The target is a calcium-binding protein from Actinomycetes: MASAVKNQKFAVLFTWFDQDQDGQLSEDDMRTTAKVFAQVARDEDHSNIGAIHSAFEQWWQLLLQHADTDGDGQISRTEFITTMEASVTSPEHFESAVMAIADAVMNAADTDTDGVLSRDEYIRMYETLGVAPEHSGPAFTRLDLDGNGVISHDEFRAAIVDFYLSNNPDAPGNYLLGPIGHPA

The starting design is a 63-residue minibinder: SLSPERRRELEELAEEIQERIEEVREEAANEDDEEERERYRMAAVKLRFSKFNVDIVLAADDQ

A model of the two together, with the target as the first chain:
Amino acid sequence: MASAVKNQKFAVLFTWFDQDQDGQLSEDDMRTTAKVFAQVARDEDHSNIGAIHSAFEQWWQLLLQHADTDGDGQISRTEFITTMEASVTSPEHFESAVMAIADAVMNAADTDTDGVLSRDEYIRMYETLGVAPEHSGPAFTRLDLDGNGVISHDEFRAAIVDFYLSNNPDAPGNYLLGPIGHPA
Amino acid sequence: SLSPERRRELEELAEEIQERIEEVREEAANEDDEEERERYRMAAVKLRFSKFNVDIVLAADDQ
């Protein structure tokens, strides 16, 4: 049984995907989300664009396989949380579902392919996703645990693990996507 | 954990973003052009992503 912190994170994630706020996730919700994330890749970066779409499709199919009990192609809030806890974040599926998305987005954002994200690359990635630089800059600083001015692929994956699997309310990965503080 | 002042700032930001989400949803509902409706849908995904970031921090602070 997942703790209250992890359940709250999955509930917030569901609300993010539920574009109509009707309590159901659909394939159209997933396709639109994938299109937004694919904008992290340059227009001519067909390999990374394809990888992002494929990763979201793979995740969606896993959800349908384990959560869509009446076969209507829709996933309720309760079904989503249960499936995320029991199946998607299990050791069997975590790499092919959750990490595949994270890896594809990071690969798209790492335009010089050096296996790290600079502060500017991190900020640009999140700005494309709708997060202003005044929020993602502090998040970068919190995730750069050894203070070397970049976030490695391993550090980013570790933050994803914290986000999905940690019940520690103070885990550094809880700030993976950054606090959004709007200056007055 | 968040200072009380910082928490209030994030709560206000979350409310502001939610108002923007509702505005975009209304514009999409009133839009007859399919390309413009899709543009609004993608803008809403970005706004929801921004709110998600705030909501995660607030949820973690609640413990």

The binder lays its second helix across a largely hydrophobic site. In the middle, binder F49 and F52 flank target W16, with target Y126, L129 and V131 on one side and V12, L13 and F163 on the other. Toward one end, binder M42, V45 and K46 cover the target helix carrying T32, K35, V36 and Q39. The binder's first helix reaches target Q21 and I180, both in loops. All the structures and outcomes here are computational predictions, and none has been checked by experiment. Each design is built on the best one so far, the working design, and compared with it.

The first design is L10->F + F49->Y. Binder L10 rests on target I180, while F49 sits among target W16, F37, Y126, L129 and V131. The pair is computed to be unfavorable and is dropped. The model cannot place this binder reliably, so there are no new contacts to interpret. Burying a tyrosine hydroxyl in a greasy pocket could be costly, but so could the extra bulk at position 10.

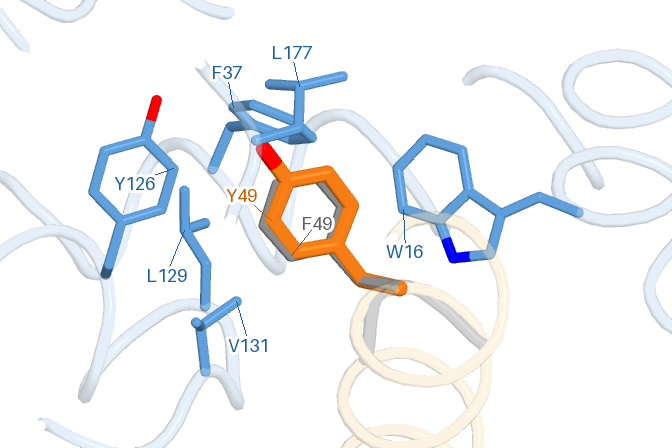
Binder F49->Y beside target W16, F37, Y126 and L129, with the old side chain gray, the new one orange and the target's residues blue. These views use one predicted model apiece and draw its polar contacts as dashes; the text goes by what most predictions agree on, which may be fewer bonds.

E38->R reverses the charge of a binder residue that forms a salt bridge with target K35. The modelled interface is about as good as before, and E38 stays. The arginine finds no lasting partner, while binder R48 gains hydrogen bonds to the backbone of target T15 and D18. The salt bridge seems dispensable, as peripheral ion pairs often are.

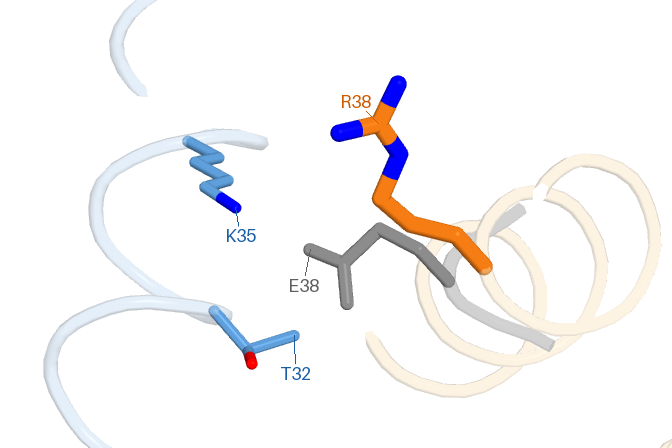
Binder E38->R with target T32 and K35.

F49->L, made alone, takes the aromatic ring out of the target pocket around W16, F37 and Y126. The substitution is computed to be neutral and is not kept. Leucine still reaches target W16, L129 and V131, though no longer F37 or Y126. A smaller hydrophobic side chain apparently covers enough of the pocket.

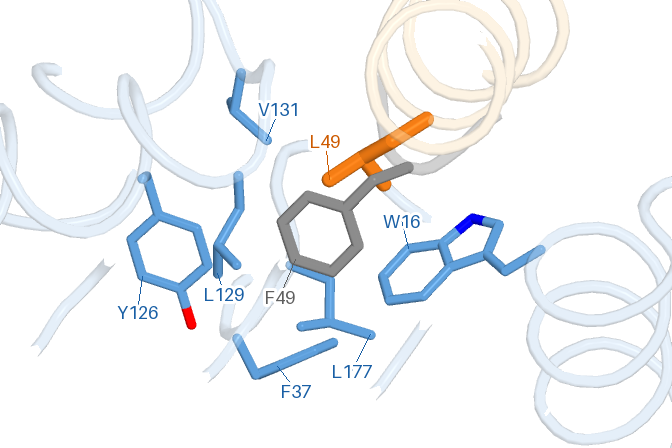
Binder F49->L among target W16, F37, Y126, L129 and V131.

R6->E alters a residue in the binder's first helix that only grazes target P179, I180 and G181. By the model, binding is no more or less likely, so R6 remains. The glutamate just brushes target I180, and contact this faint probably leaves the charge little to influence.

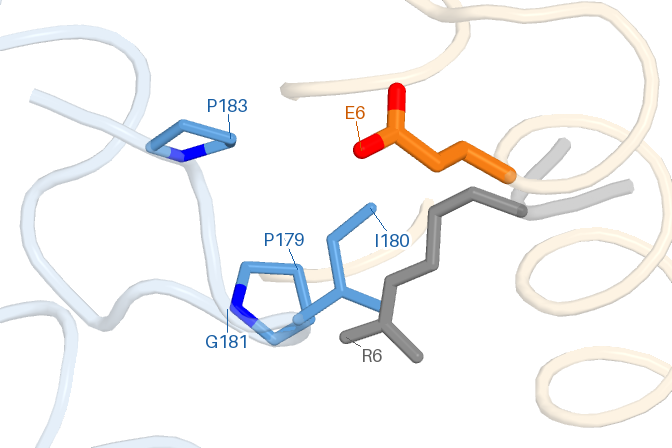
Binder R6->E near target P179, I180 and G181.

In R48->M, the outgoing binder arginine lies against target W16 and Q19 and hydrogen-bonds to the Q19 backbone. The modelled interface holds steady, and the working design is unchanged. Methionine gives up the hydrogen bond but lies against the same residues, which suggests that the arginine's hydrocarbon stem does the useful work.

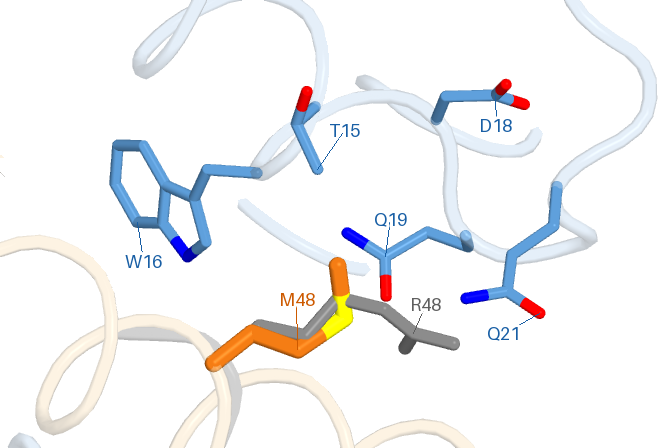
Binder R48->M beside target W16 and Q19.

E22->A trims a binder glutamate that comes just within reach of target Q21. The computed effect is negligible, and the substitution is set aside. Alanine makes no persistent contact with the target, but there was presumably little to lose.

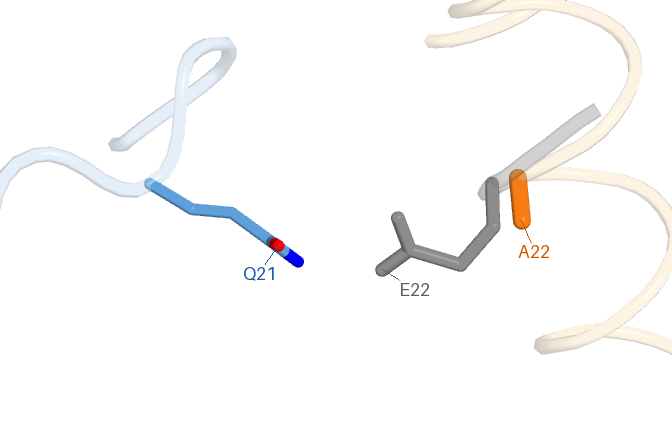
Binder E22->A near target Q21.

The next design is Y40->L + N53->R. Binder Y40 has no regular contact with the target, whereas N53 touches target L177 and hydrogen-bonds to the backbone of G178. Together they leave the modelled interface at about the same level, and neither is retained. L40 stays clear of the target. R53 meets target V131 and G178 and bonds to the P179 backbone, and binder R41 gains a salt bridge with target D28. One set of polar contacts may simply have replaced another of similar worth.

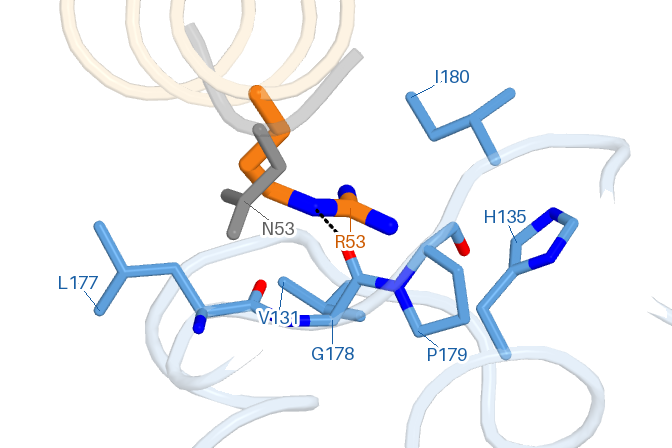
Binder N53->R with target V131, L177, G178 and P179.

R48->K keeps the positive charge on the binder residue lying along target W16 and Q19. This is computed to make no real difference, and arginine stays. Lysine holds on to target W16 and hydrogen-bonds to the backbone of D18 instead of Q19. As with methionine, the contact with the tryptophan survives while the polar details vary.

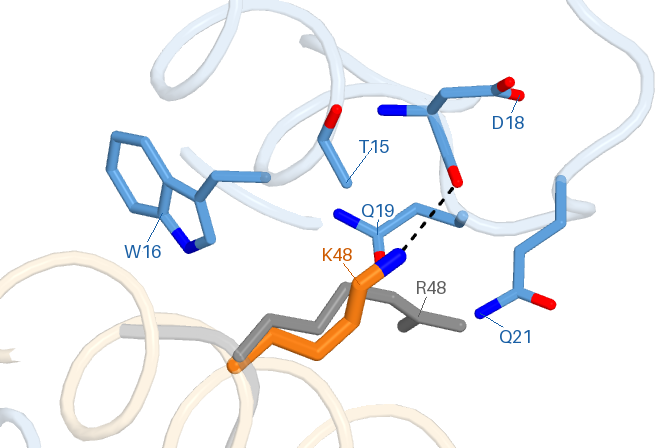
Binder R48->K with target W16, D18 and Q19.

F52->L shrinks the binder side chain that sits against target V12, L13, W16, F163 and L177. The modelled interface improves, and this becomes the working design. Leucine keeps target V12, L13 and W16 and picks up Y164 in place of F163 and L177. The patch remains under hydrophobic cover, but the exchange of neighbours does not by itself explain the gain.

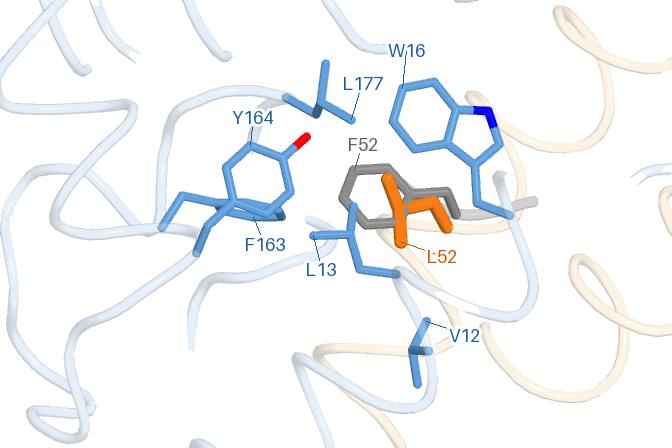
Binder F52->L among target V12, L13, W16, F163 and Y164.

On that background comes K46->R. The binder lysine lies across target V36 and L129 and hydrogen-bonds to Q39 and the T128 backbone. The new design is about equally likely to bind, by the model, so lysine is retained. Arginine preserves the contacts with target V36, L129 and Q39, loses the T128 bond and touches G130. Either residue offers a long stem ending in a positive hydrogen-bond donor, which seems to suit this spot.

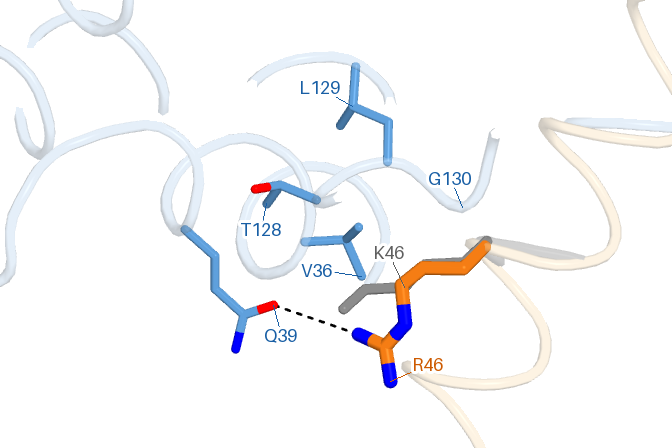
Binder K46->R with target V36, Q39, T128 and L129.

R6->K + V45->Y pairs a binder residue at the fringe of target P179 and I180 with one nestled against target Q19, T32, T33 and V36. The modelled interface deteriorates, and both are discarded. K6 has no stable contact. Y45 reaches further, to target W16 and F17, and hydrogen-bonds to T33, but the binder shifts and its F49 loses target F37 and Y126. The tyrosine is the likelier cause, although it is not tested alone: a large ring in a space that fits valine can add contacts of its own while unseating its neighbours.

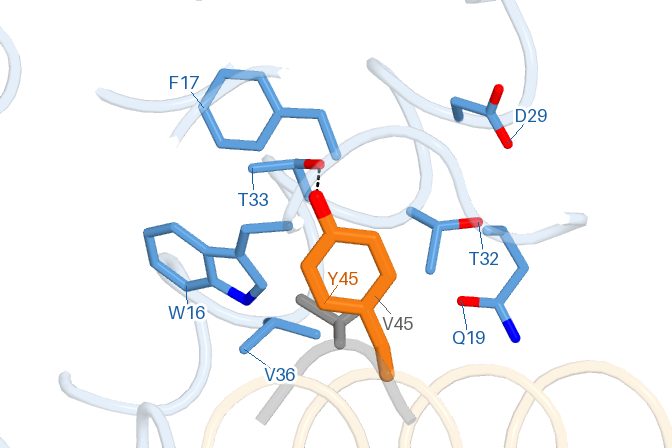
Binder V45->Y with target W16, F17, T32, T33 and V36.

K46->E puts an acid in place of the binder lysine that spans target V36 and L129 and bonds to Q39 and the T128 backbone. This design is much less likely to bind, by the model, and is rejected. Glutamate still bonds to target Q39 and touches L129, but the V36 contact and the T128 bond are gone. Arginine lost that bond harmlessly, so charge and reach are the better explanation. The target helix ends here, and its exposed backbone carbonyls would be expected to welcome a cation and repel a carboxylate.

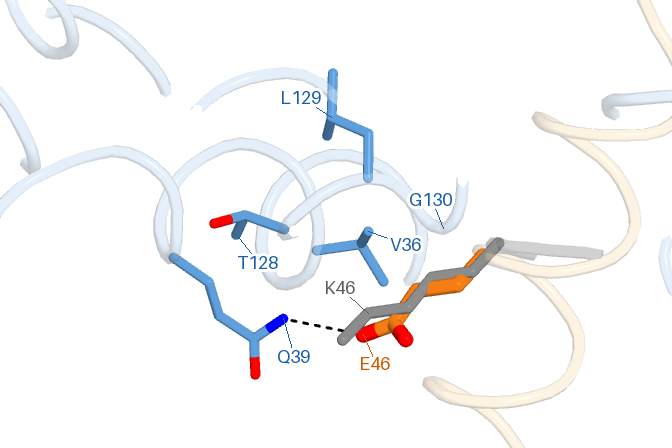
Binder K46->E with target V36, Q39, T128 and L129.

V54->I + A59->L enlarges binder side chains that touch target I180 and Q8, respectively. The combination is computed to be favorable, and both substitutions enter the working design alongside L52. I54 stays on target I180, L59 extends over K9 as well as Q8, and binder S50 gains a hydrogen bond to the backbone of target G130. The added hydrocarbon plausibly buries more surface at the rim of the site, though the gain cannot be assigned to either residue alone.

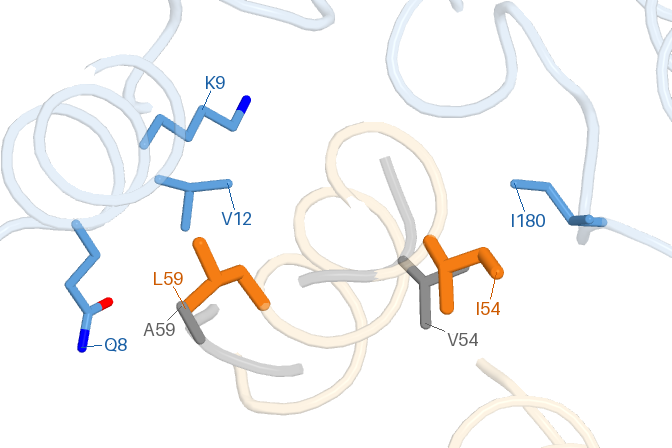
Binder V54->I + A59->L with target Q8, K9, V12 and I180.

R48->L replaces a binder arginine that now hydrogen-bonds to the backbone of target W16 while resting on W16 and Q19. The modelled interface neither gains nor suffers, and R48 is kept. Leucine rests on the same residues without the bond. Taken with methionine and lysine, this suggests that position 48 needs some hydrocarbon against the tryptophan and no particular charge.

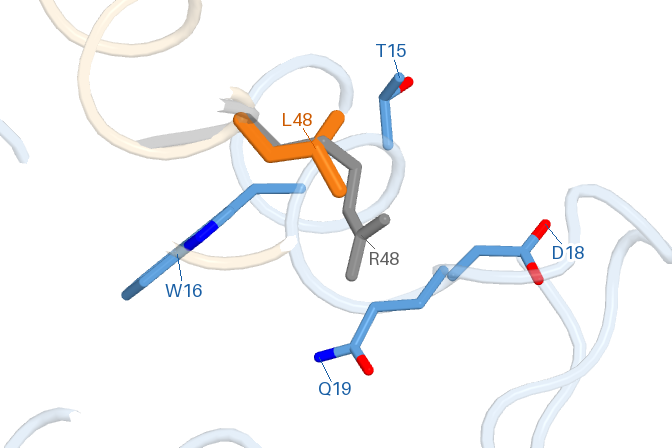
Binder R48->L beside target W16 and Q19.

V45->P changes the binder valine seated on target T32, T33 and V36. The substitution is computed to be unfavorable, so valine remains. Proline keeps target T32 and V36 but loses T33, and nearby binder M42 and E38 let go of target Q39 and T32, respectively. Proline lacks the backbone NH that a helix relies on, and probably distorts this stretch.

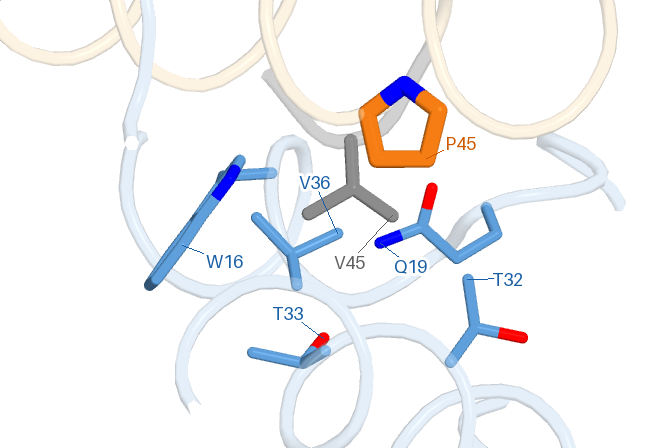
Binder V45->P with target T32, T33 and V36.

In R41->E + M42->W, binder R41 only skims target Q19 and T32, while M42 lies against target K35, V36 and Q39. The modelled interface deteriorates sharply, and the pair is abandoned. No dependable binding arrangement emerges, so any explanation is tentative. A rigid indole may not fit where flexible methionine does, or the new acid may be repelled by acidic target residues such as D28.

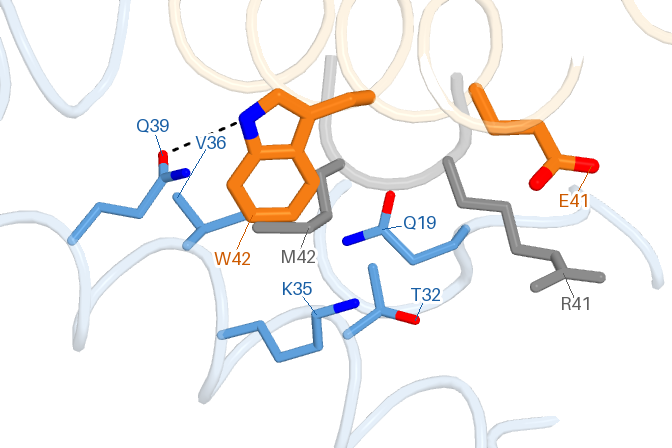
Binder R41->E + M42->W with target Q19, T32, K35, V36 and Q39.

F49->L is now tried in the presence of binder L52, I54 and L59, with the phenylalanine still contacting target W16, F37, Y126, L129 and V131. Once again the computed effect is neutral, and F49 stays. Leucine touches target W16, L129 and L177, and binder S50 loses its bond to target G130. Contact with target W16 and L129 persists in both backgrounds and may be what matters most in this pocket.

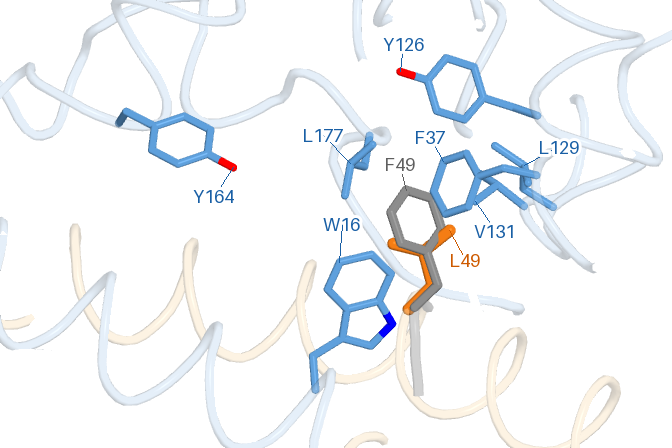
Binder F49->L with target W16, Y126, L129, V131 and L177.

L52->F returns the original ring to the binder position where leucine touches target V12, L13, W16 and Y164. By the model, the result is more likely to bind, and it becomes the working design. Phenylalanine keeps target V12, L13 and W16 and regains F163 in place of Y164, while the backbone of binder V45 gains a hydrogen bond to target W16. The opposite substitution was favorable earlier, so neither residue is simply superior. I54 and L59 may have changed which one fits best, or variation between predictions may contribute; the contacts do not settle it.

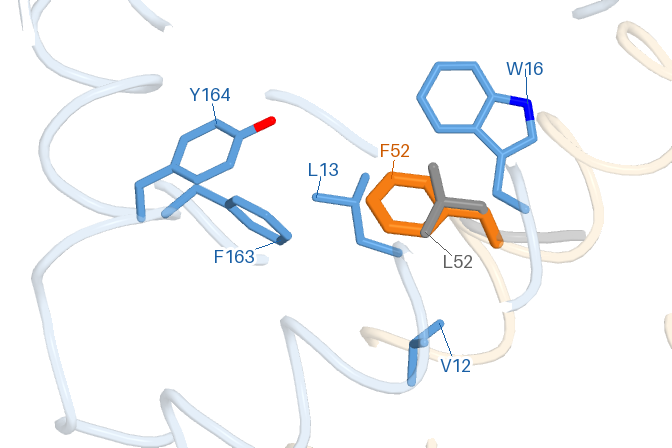
Binder L52->F among target V12, L13, W16, F163 and Y164.

That design is the best overall: SLSPERRRELEELAEEIQERIEEVREEAANEDDEEERERYRMAAVKLRFSKFNIDIVLLADDQ

It differs from the start only by V54->I + A59->L. Its interface is predicted with confidence, and by the model it is much more likely to bind than the starting design.

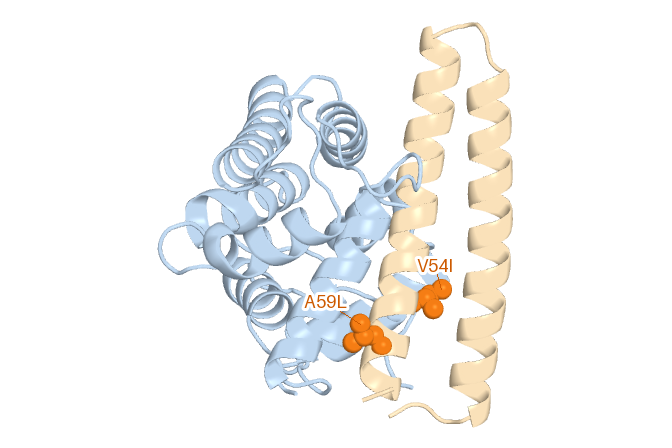
The whole final complex, with the target pale blue, the binder pale orange and the side chains that differ from the start as orange spheres.

For this target, the predictions favor a helix with a hydrophobic face centred on target W16. Binder positions 49 and 52 form the core, and each accepts phenylalanine or leucine, with phenylalanine preferred at 52 in the final background. Binder position 45 is best served, among the residues tried, by compact valine against target T32, T33 and V36, with methionine beside it at 42. Position 46 calls for a long, positive side chain, lysine or arginine, reaching over target V36 and L129 to Q39. At the rim, isoleucine at binder 54 and leucine at 59 are favored as a pair, covering target I180, Q8 and K9. Binder position 48 accepts charged or nonpolar side chains that lie against target W16, and the charges at 6, 22 and 38 appear to matter little.

The predictions argue most clearly against an acid at binder position 46 and a proline at 45. Tyrosine at 45 or 49, phenylalanine at 10, glutamate at 41 and tryptophan at 42 also deserve caution, although each was seen only alongside another substitution.